Scientist: The target is 3-hydroxyacyl-CoA dehydrogenase from an unclassified Paraburkholderia.

Target sequence: MTTRAVNVAVVGTDVIGAGWVTHFLAHGFAVTATDPSQGAASRLRNWIDDSWPVVERRGLADGASRDQLTFTPDVGSAVRNADFIQASGPERLDIKHALIVSIESVARAEAIIASS

Starting minibinder: MAKRNRQLIEREENDDGSIIYPVIFGPYDRKEPDEQLSAEKFDDPEYFDTLEDVRDAVVRIIKENFIDKR

In silico complex, binder last:
């Protein structure tokens, strides 16, 4: 194997974030998803399972699998080694600002942080 | 260069309810958070009509920066 795996993290796994997780998985990325809410892992899995037949019909990238999803309630663990971080936090700017600052304090210097 | 000034911006510009998802790359400037969510802060913003197009563009950016770098 001559290429390194790209580590993708998704912070926040409600509706919008779940869509990001599904999209990245369908394109063959390993994804670490994080949300501190109780039950978030099960809700995310259910959302993905409901959506997966649609993305399968569109065509999956080579190696794409729902098995490449890892979930953690700990944001630090999810972002510490990520190459790319998709943040889907609350729309309030003060909360989103605090979230991005906390991600930057833990993320590797070369990581790309995207917010939506 | 750990973080990039390249960005992906879709603004709400359509009557059909298309959603704009600003994408912020690079260090977050705590002093100007609202301005960093504006296309004017980015060198070459791209605009999209749908969330799916935004998501496809993000995948392209990941590949360009971490897989197919030239």
């Amino acid at each position: 194997m001559t290429t390194r795996a790209v580590n993708v993290a998704v912070v926040g796994t409600d509706v919008i974030g779940a869509g990001w997780v599904t999209h990245f998985l369908a394109h063959g990325f390993a994804v670490t998803a994080t949300d501190p809410s109780q039950g978030a892992a099960s809700r995310l899995r259910n959302w993905i399972d409901d959506s997966w037949p649609v993305v399968e019909r569109r065509g999956l990238a080579d190696g794409a699998s729902r098995d490449q999803l890892t979930f953690t309630p700990d944001v630090g663990s999810a972002v510490r080694n990520a190459d790319f971080i998709q943040a889907s936090g609350p729309e309030r700017l003060d909360i989103k600002h605090a979230l991005i600052v906390s991600i930057e304090s833990v993320a590797r210097a070369e990581a790309i942080i995207a917010s939506s | 260069m750990a973080k990039r000034n390249r960005q992906l911006i879709e603004r709400e510009e359509n009557d059909d309810g298309s959603i704009i998802y600003p994408v912020i790359f690079g260090p977050y400037d705590r002093k100007e958070p609202d301005e960093q969510l504006s296309a004017e802060k980015f060198d070459d913003p791209e605009y999209f009509d749908t969330l799916e197009d935004v998501r496809d563009a993000v995948v392209r950016i990941i590949k360009e920066n971490f897989i197919d770098k030239r």

Colleague: All the structures and outcomes here are computed predictions, plausible but unverified by measurement.

Scientist: For the first round, tell me whether Ala2Lys affects how the binder binds the target.

Colleague: It seems to: predicted binding improves, and this becomes the reference. Neither side chain at this loop position holds a steady target contact, but the pose shifts. Binder Arg4 gains a hydrogen bond to the backbone of target Arg108, binder Arg6 a salt bridge with target Glu104, and binder Gln7 packing against target Ala114. The benefit is probably indirect.

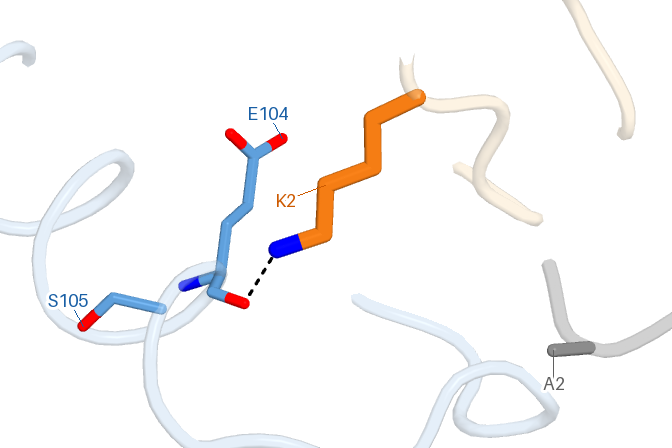
Ala2Lys near target Glu104 and Ser105, with the old binder laid onto the new pose, the old side chain gray, the new one orange and target residues blue. Each close-up shows one of several predicted models, with close polar atoms joined by dashes; the text follows the consensus of the predictions, so the two can differ.

Scientist: What do Val59Leu and Phe66Ala together do to the strength of the complex?

Colleague: They weaken it greatly in the prediction, leaving no reliable pose. In the reference, both sit on the binder's second helix, Val59 against target Phe24, His27 and Phe29, and Phe66 against target Val6, Asp83 and Ile112. Leucine may crowd the aromatic patch, while alanine removes a large hydrophobic surface. Either could be responsible.

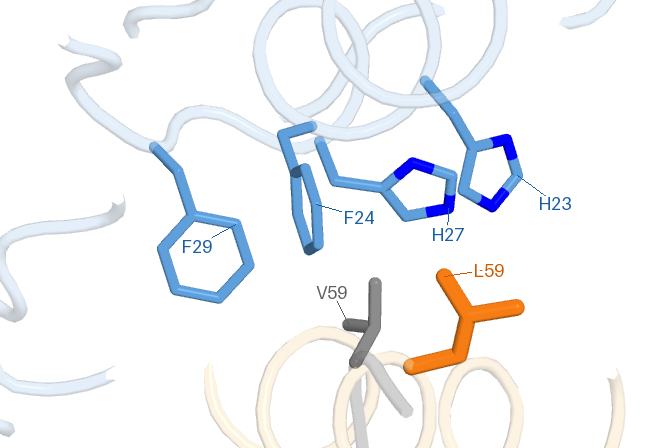
Val59Leu with target His23, Phe24, His27 and Phe29.

Scientist: Should I expect Ile67Arg to leave binding intact, or change it?

Colleague: Expect a change for the worse. The isoleucine, late in the second helix, rests on target Val6, whereas arginine finds no lasting partner. Trading a hydrophobic contact for an unpaired charge likely costs more than the binder gains elsewhere at target Leu93 and His97.

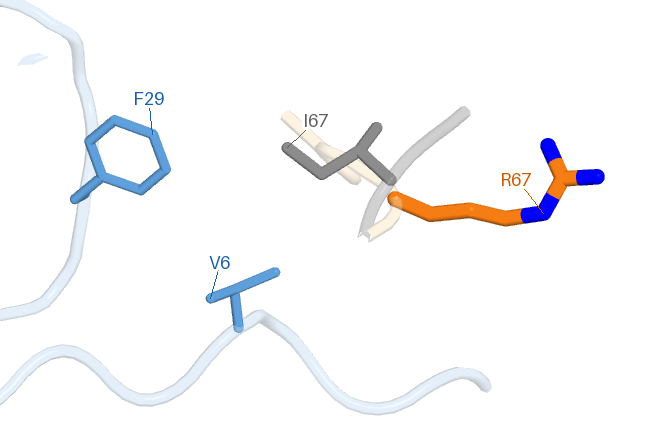
Ile67Arg with target Val6 and Phe29.

Scientist: Tell me whether Arg6Tyr affects binding.

Colleague: It isn't predicted to, so the reference stays. On the binder's first strand, arginine forms a salt bridge with target Glu104. Tyrosine hydrogen-bonds to that glutamate and lies against target Ile113, which may be an even trade.

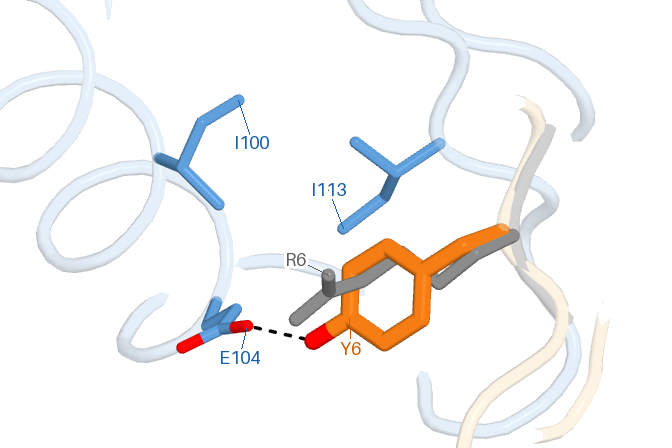
Arg6Tyr with target Ile100, Glu104 and Ile113.

Scientist: What do Ile62Tyr and Asn65Trp do to the complex?

Colleague: They are predicted to weaken it. On the second helix, Ile62 touches target Phe24, Phe29 and Phe84; tyrosine keeps only Phe84 and adds target Ile112. Tryptophan meets that same Ile112, as the asparagine did. Binder Lys63 picks up target Phe29, but binder Val58 loses target Phe24 and binder Phe66 loses target Ile112. The combined bulk may unseat the helix.

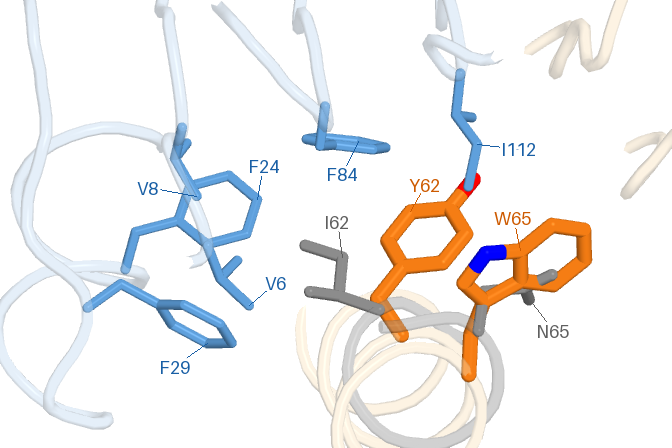
Ile62Tyr and Asn65Trp with target Phe24, Phe29, Phe84 and Ile112.

Scientist: Should I expect Gln7Leu with Val58Ala to change binding?

Colleague: Yes, predicted binding is far better, and this is the new reference. On the first strand, leucine keeps glutamine's packing against target Phe84 and Ala114 and its backbone hydrogen bonds with target Ile113 and Ser115. On the second helix, alanine keeps target Trp20 and Phe24 but gives up Phe84, and binder Phe66 loses target Val6. Leucine may suit the hydrophobic surroundings better, with alanine making room, but I can't separate their contributions.

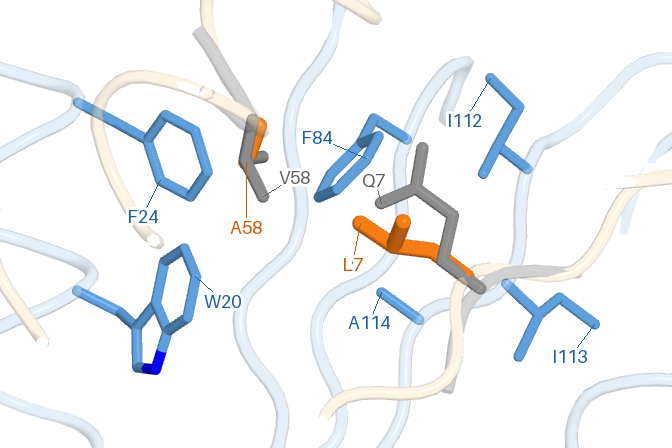
Gln7Leu and Val58Ala with target Trp20, Phe24, Phe84 and Ala114.

Scientist: Tell me whether Arg6Tyr matters on this new reference.

Colleague: It doesn't appear to alter modelled binding. Both side chains now touch target Ile113, and the salt bridge with target Glu104 again becomes a hydrogen bond. The charge seems dispensable, though the reference keeps arginine.

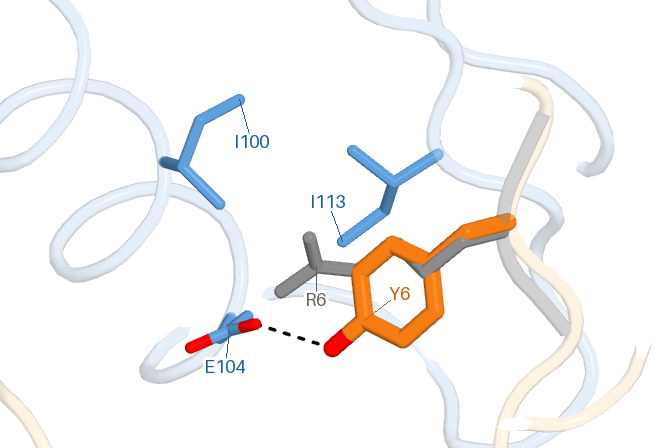
Arg6Tyr beside target Ile100, Glu104 and Ile113.

Scientist: What does Arg70Asp do to the strength of the complex?

Colleague: Nothing notable is predicted, and it isn't kept. The binder's last residue lies in a loop and has no steady contact with the target whichever charge it carries.

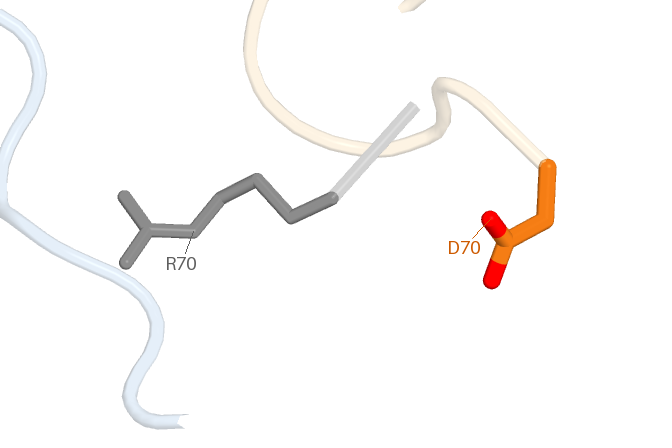
Arg70Asp, with the old binder laid onto the new pose and no target residue near enough to draw.

Scientist: Should I expect Glu52Gln to leave binding intact?

Colleague: Yes, by the prediction, and the reference stands. This second-helix residue trades a salt bridge with target Arg58 for a hydrogen bond, while the backbones of binder Arg55 and Asp56 gain hydrogen bonds to target His23. A neutral amide apparently serves as well.

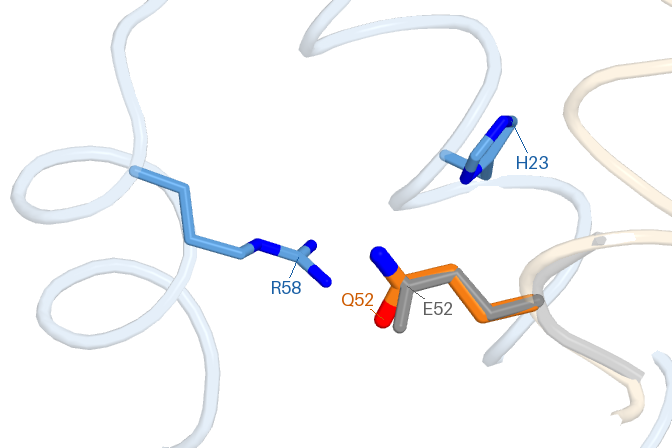
Glu52Gln with target His23 and Arg58.

Scientist: Tell me whether Arg6His with Asp56Thr affects binding.

Colleague: Predicted binding hardly moves, so neither is carried forward. Histidine replaces the salt bridge to target Glu104 with a hydrogen bond and packing, and still touches target Ile113. On the second helix, threonine preserves aspartate's hydrogen bond to target His23 and adds one through its backbone. The backbone of binder Pro33 also bonds to target His97. Keeping the same partners may explain the tolerance.

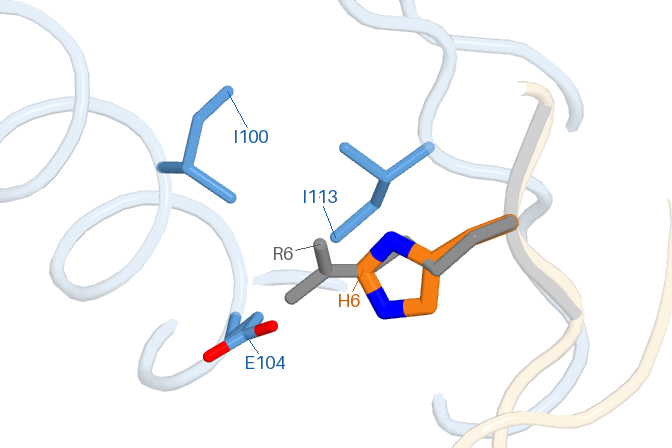
Arg6His with target Ile100, Glu104 and Ile113.

Scientist: What does Leu51Val do to the complex?

Colleague: Nothing notable to its computed strength, so leucine stays. It only grazes target Ile16 from the second helix, and the shorter valine loses that touch. Binder Arg55 also loses its hydrogen bond to the backbone of target Ile16, apparently at little cost.

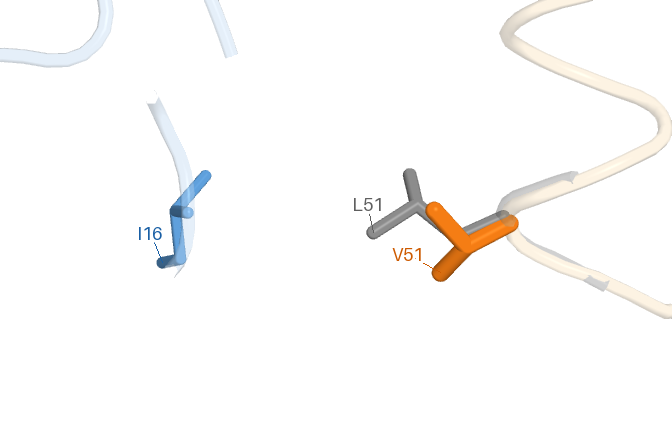
Leu51Val with target Ile16.

Scientist: Should I expect Arg30Asn to change binding?

Colleague: No, expect it to stay intact, with the reference unchanged. On the binder's first helix, a salt bridge with target Glu104 becomes a hydrogen bond. As at binder position 6, a neutral polar partner seems enough.

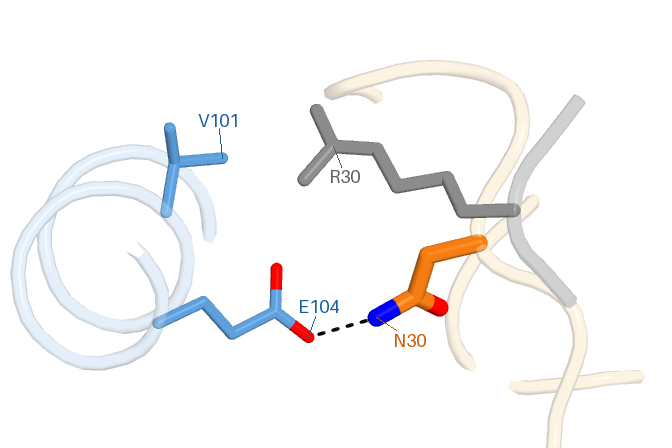
Arg30Asn with target Val101 and Glu104.

Scientist: Tell me whether Ile9Arg with Arg55Tyr affects binding.

Colleague: It seems to: predicted binding weakens sharply, and the binder can't be placed with confidence. In the reference, first-strand Ile9 lies against target Trp20 and Ser116 and pairs backbones with target Ser115. Second-helix Arg55 runs along target Gly19, Trp20 and His23 and bonds to the backbone of target Ile16. A charge replacing isoleucine, or a rigid ring replacing flexible arginine, could disrupt the packing around that tryptophan.

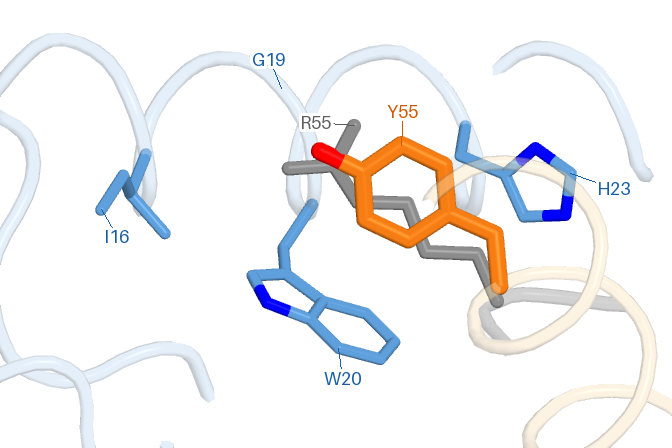
Arg55Tyr with target Ile16, Gly19, Trp20 and His23.

Scientist: What does Glu52Asn do to the strength of the complex?

Colleague: Nothing notable in the prediction, so glutamate stays. The shorter asparagine loses target Arg58 altogether and just brushes target His23, suggesting that the salt bridge contributes little.

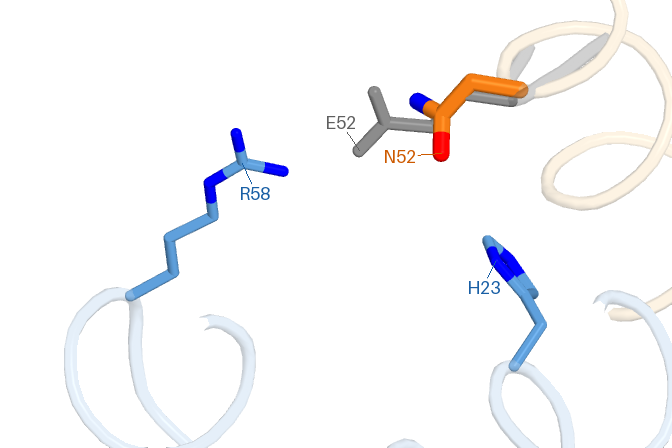
Glu52Asn with target His23 and Arg58.

Scientist: Should I expect Arg6Tyr with Asp44Gly to leave binding intact?

Colleague: Yes, modelled binding is about the same, and neither is adopted. Tyrosine again swaps the salt bridge with target Glu104 for a hydrogen bond and keeps target Ile113. Binder position 44 is in a loop, without a lasting target contact before or after.

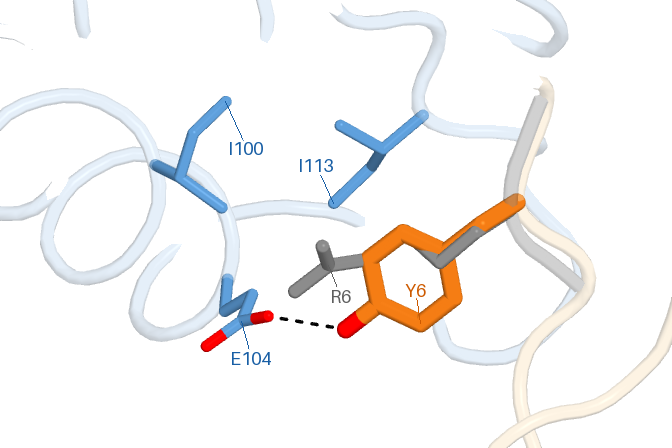
Arg6Tyr near target Ile100, Glu104 and Ile113.

Scientist: Tell me whether Ala58Phe with Phe66Tyr affects binding.

Colleague: It seems to: predicted binding weakens. Phenylalanine at 58 keeps target Trp20 but leaves target Phe24 for Phe84, Gln86 and Ala114. Tyrosine at 66 keeps target Asp83 and Ile112, adds target Val6, and hydrogen-bonds to the target backbone at Asp83 and Glu110. However, binder Val54 loses target Trp20, and binder Arg55 exchanges its bond to target Ile16 for one to target His23. The ring at 58 may displace the helix, though this round doesn't isolate it.

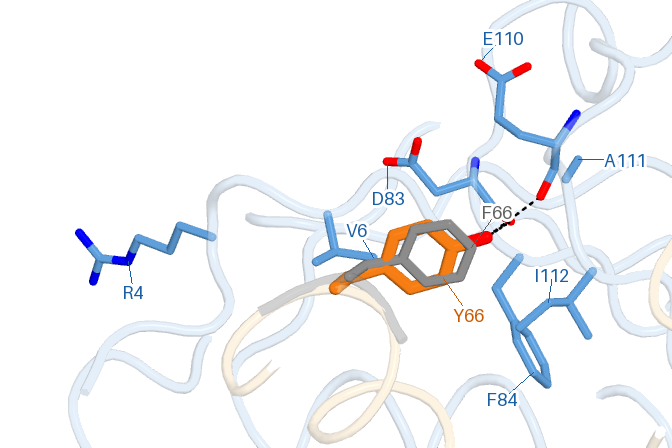
Phe66Tyr with target Val6, Asp83, Glu110 and Ile112.

Scientist: What does Pro33Leu do to the complex?

Colleague: It is predicted to strengthen it greatly, giving a new reference. Proline in the first helix has no steady target contact, whereas leucine settles against target Ile100. Binder Leu37 gains target Leu93, binder Glu10 forms a salt bridge with target Lys96, and binder Arg4 bonds to the backbone of target Ala109, while binder Arg6 loses target Ile113. Leucine probably helps through hydrophobic packing, and perhaps by suiting a helix better.

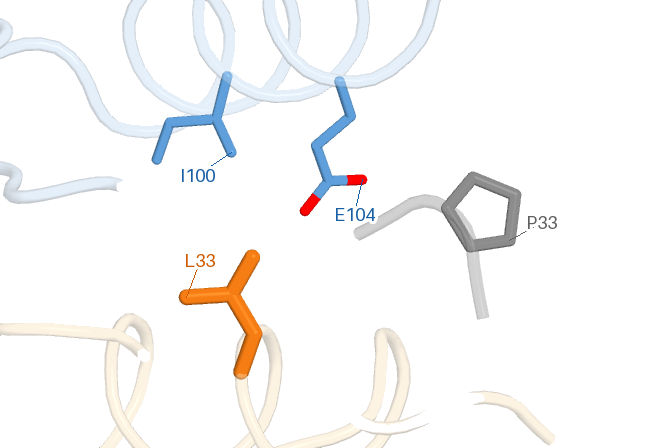
Pro33Leu near target Ile100 and Glu104, with the old binder laid onto the new pose.

Scientist: Should I expect Gln36Met to change binding?

Colleague: No, predicted binding holds, and glutamine stays. Neither side chain steadily engages the target from the first helix. The newly gained bonds to target Ala109 and Lys96 disappear, which suggests they aren't the main benefit of Pro33Leu.

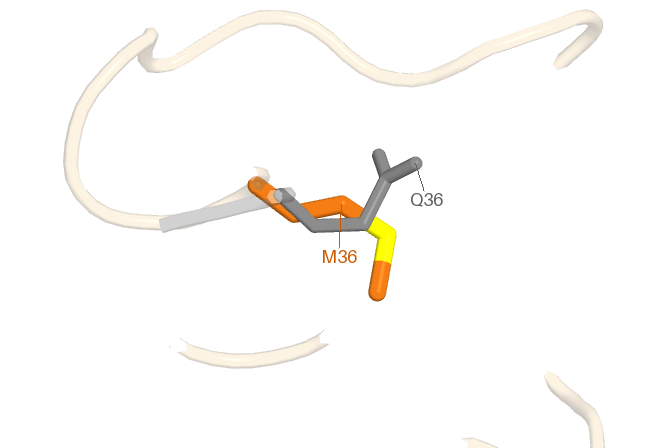
Gln36Met, with no target residue near enough to draw.

Scientist: Which design is best overall?

Colleague: The one carrying the mutations Ala2Lys, Gln7Leu, Pro33Leu and Val58Ala. It has a confidently modelled interface and is predicted to bind far better than the start.

Final sequence: MKKRNRLLIEREENDDGSIIYPVIFGPYDRKELDEQLSAEKFDDPEYFDTLEDVRDAAVRIIKENFIDKR

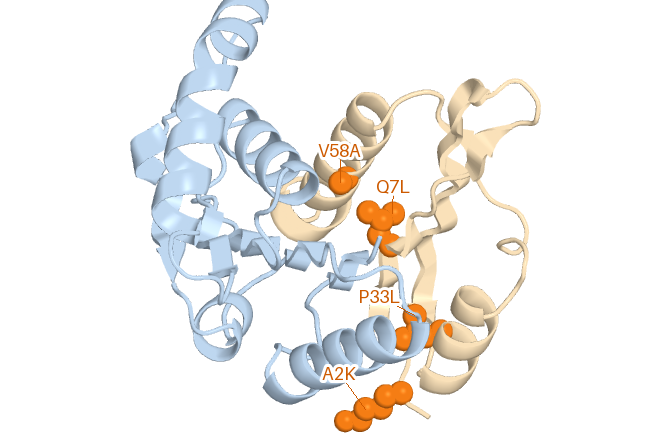
The whole final complex, target pale blue and binder pale orange, with side chains that differ from the start as orange spheres.

Scientist: So what does this target want from a binder?

Colleague: The predictions favor hydrophobic side chains of fitting size. The binder's first strand pairs with the target backbone at Ile113 and Ser115, setting binder Leu7 against target Phe84 and binder Ile9 against target Trp20. Its first helix offers Leu33 to target Ile100. Its second helix covers the target's aromatic patch with small Ala58 and branched Val59 and Ile62, flanked by long Arg55 and hydrophobic Phe66 and Ile67. Binder Lys2 seems to help indirectly, while binder positions 6, 30, 52 and 56 accept the neutral polar replacements tried.

The predictions disfavor arginine at binder position 67. On the evidence of paired mutations only, they also argue against enlarging binder residues 58, 59, 62 or 65, stripping the ring from 66, or putting a charge at 9 or a ring at 55.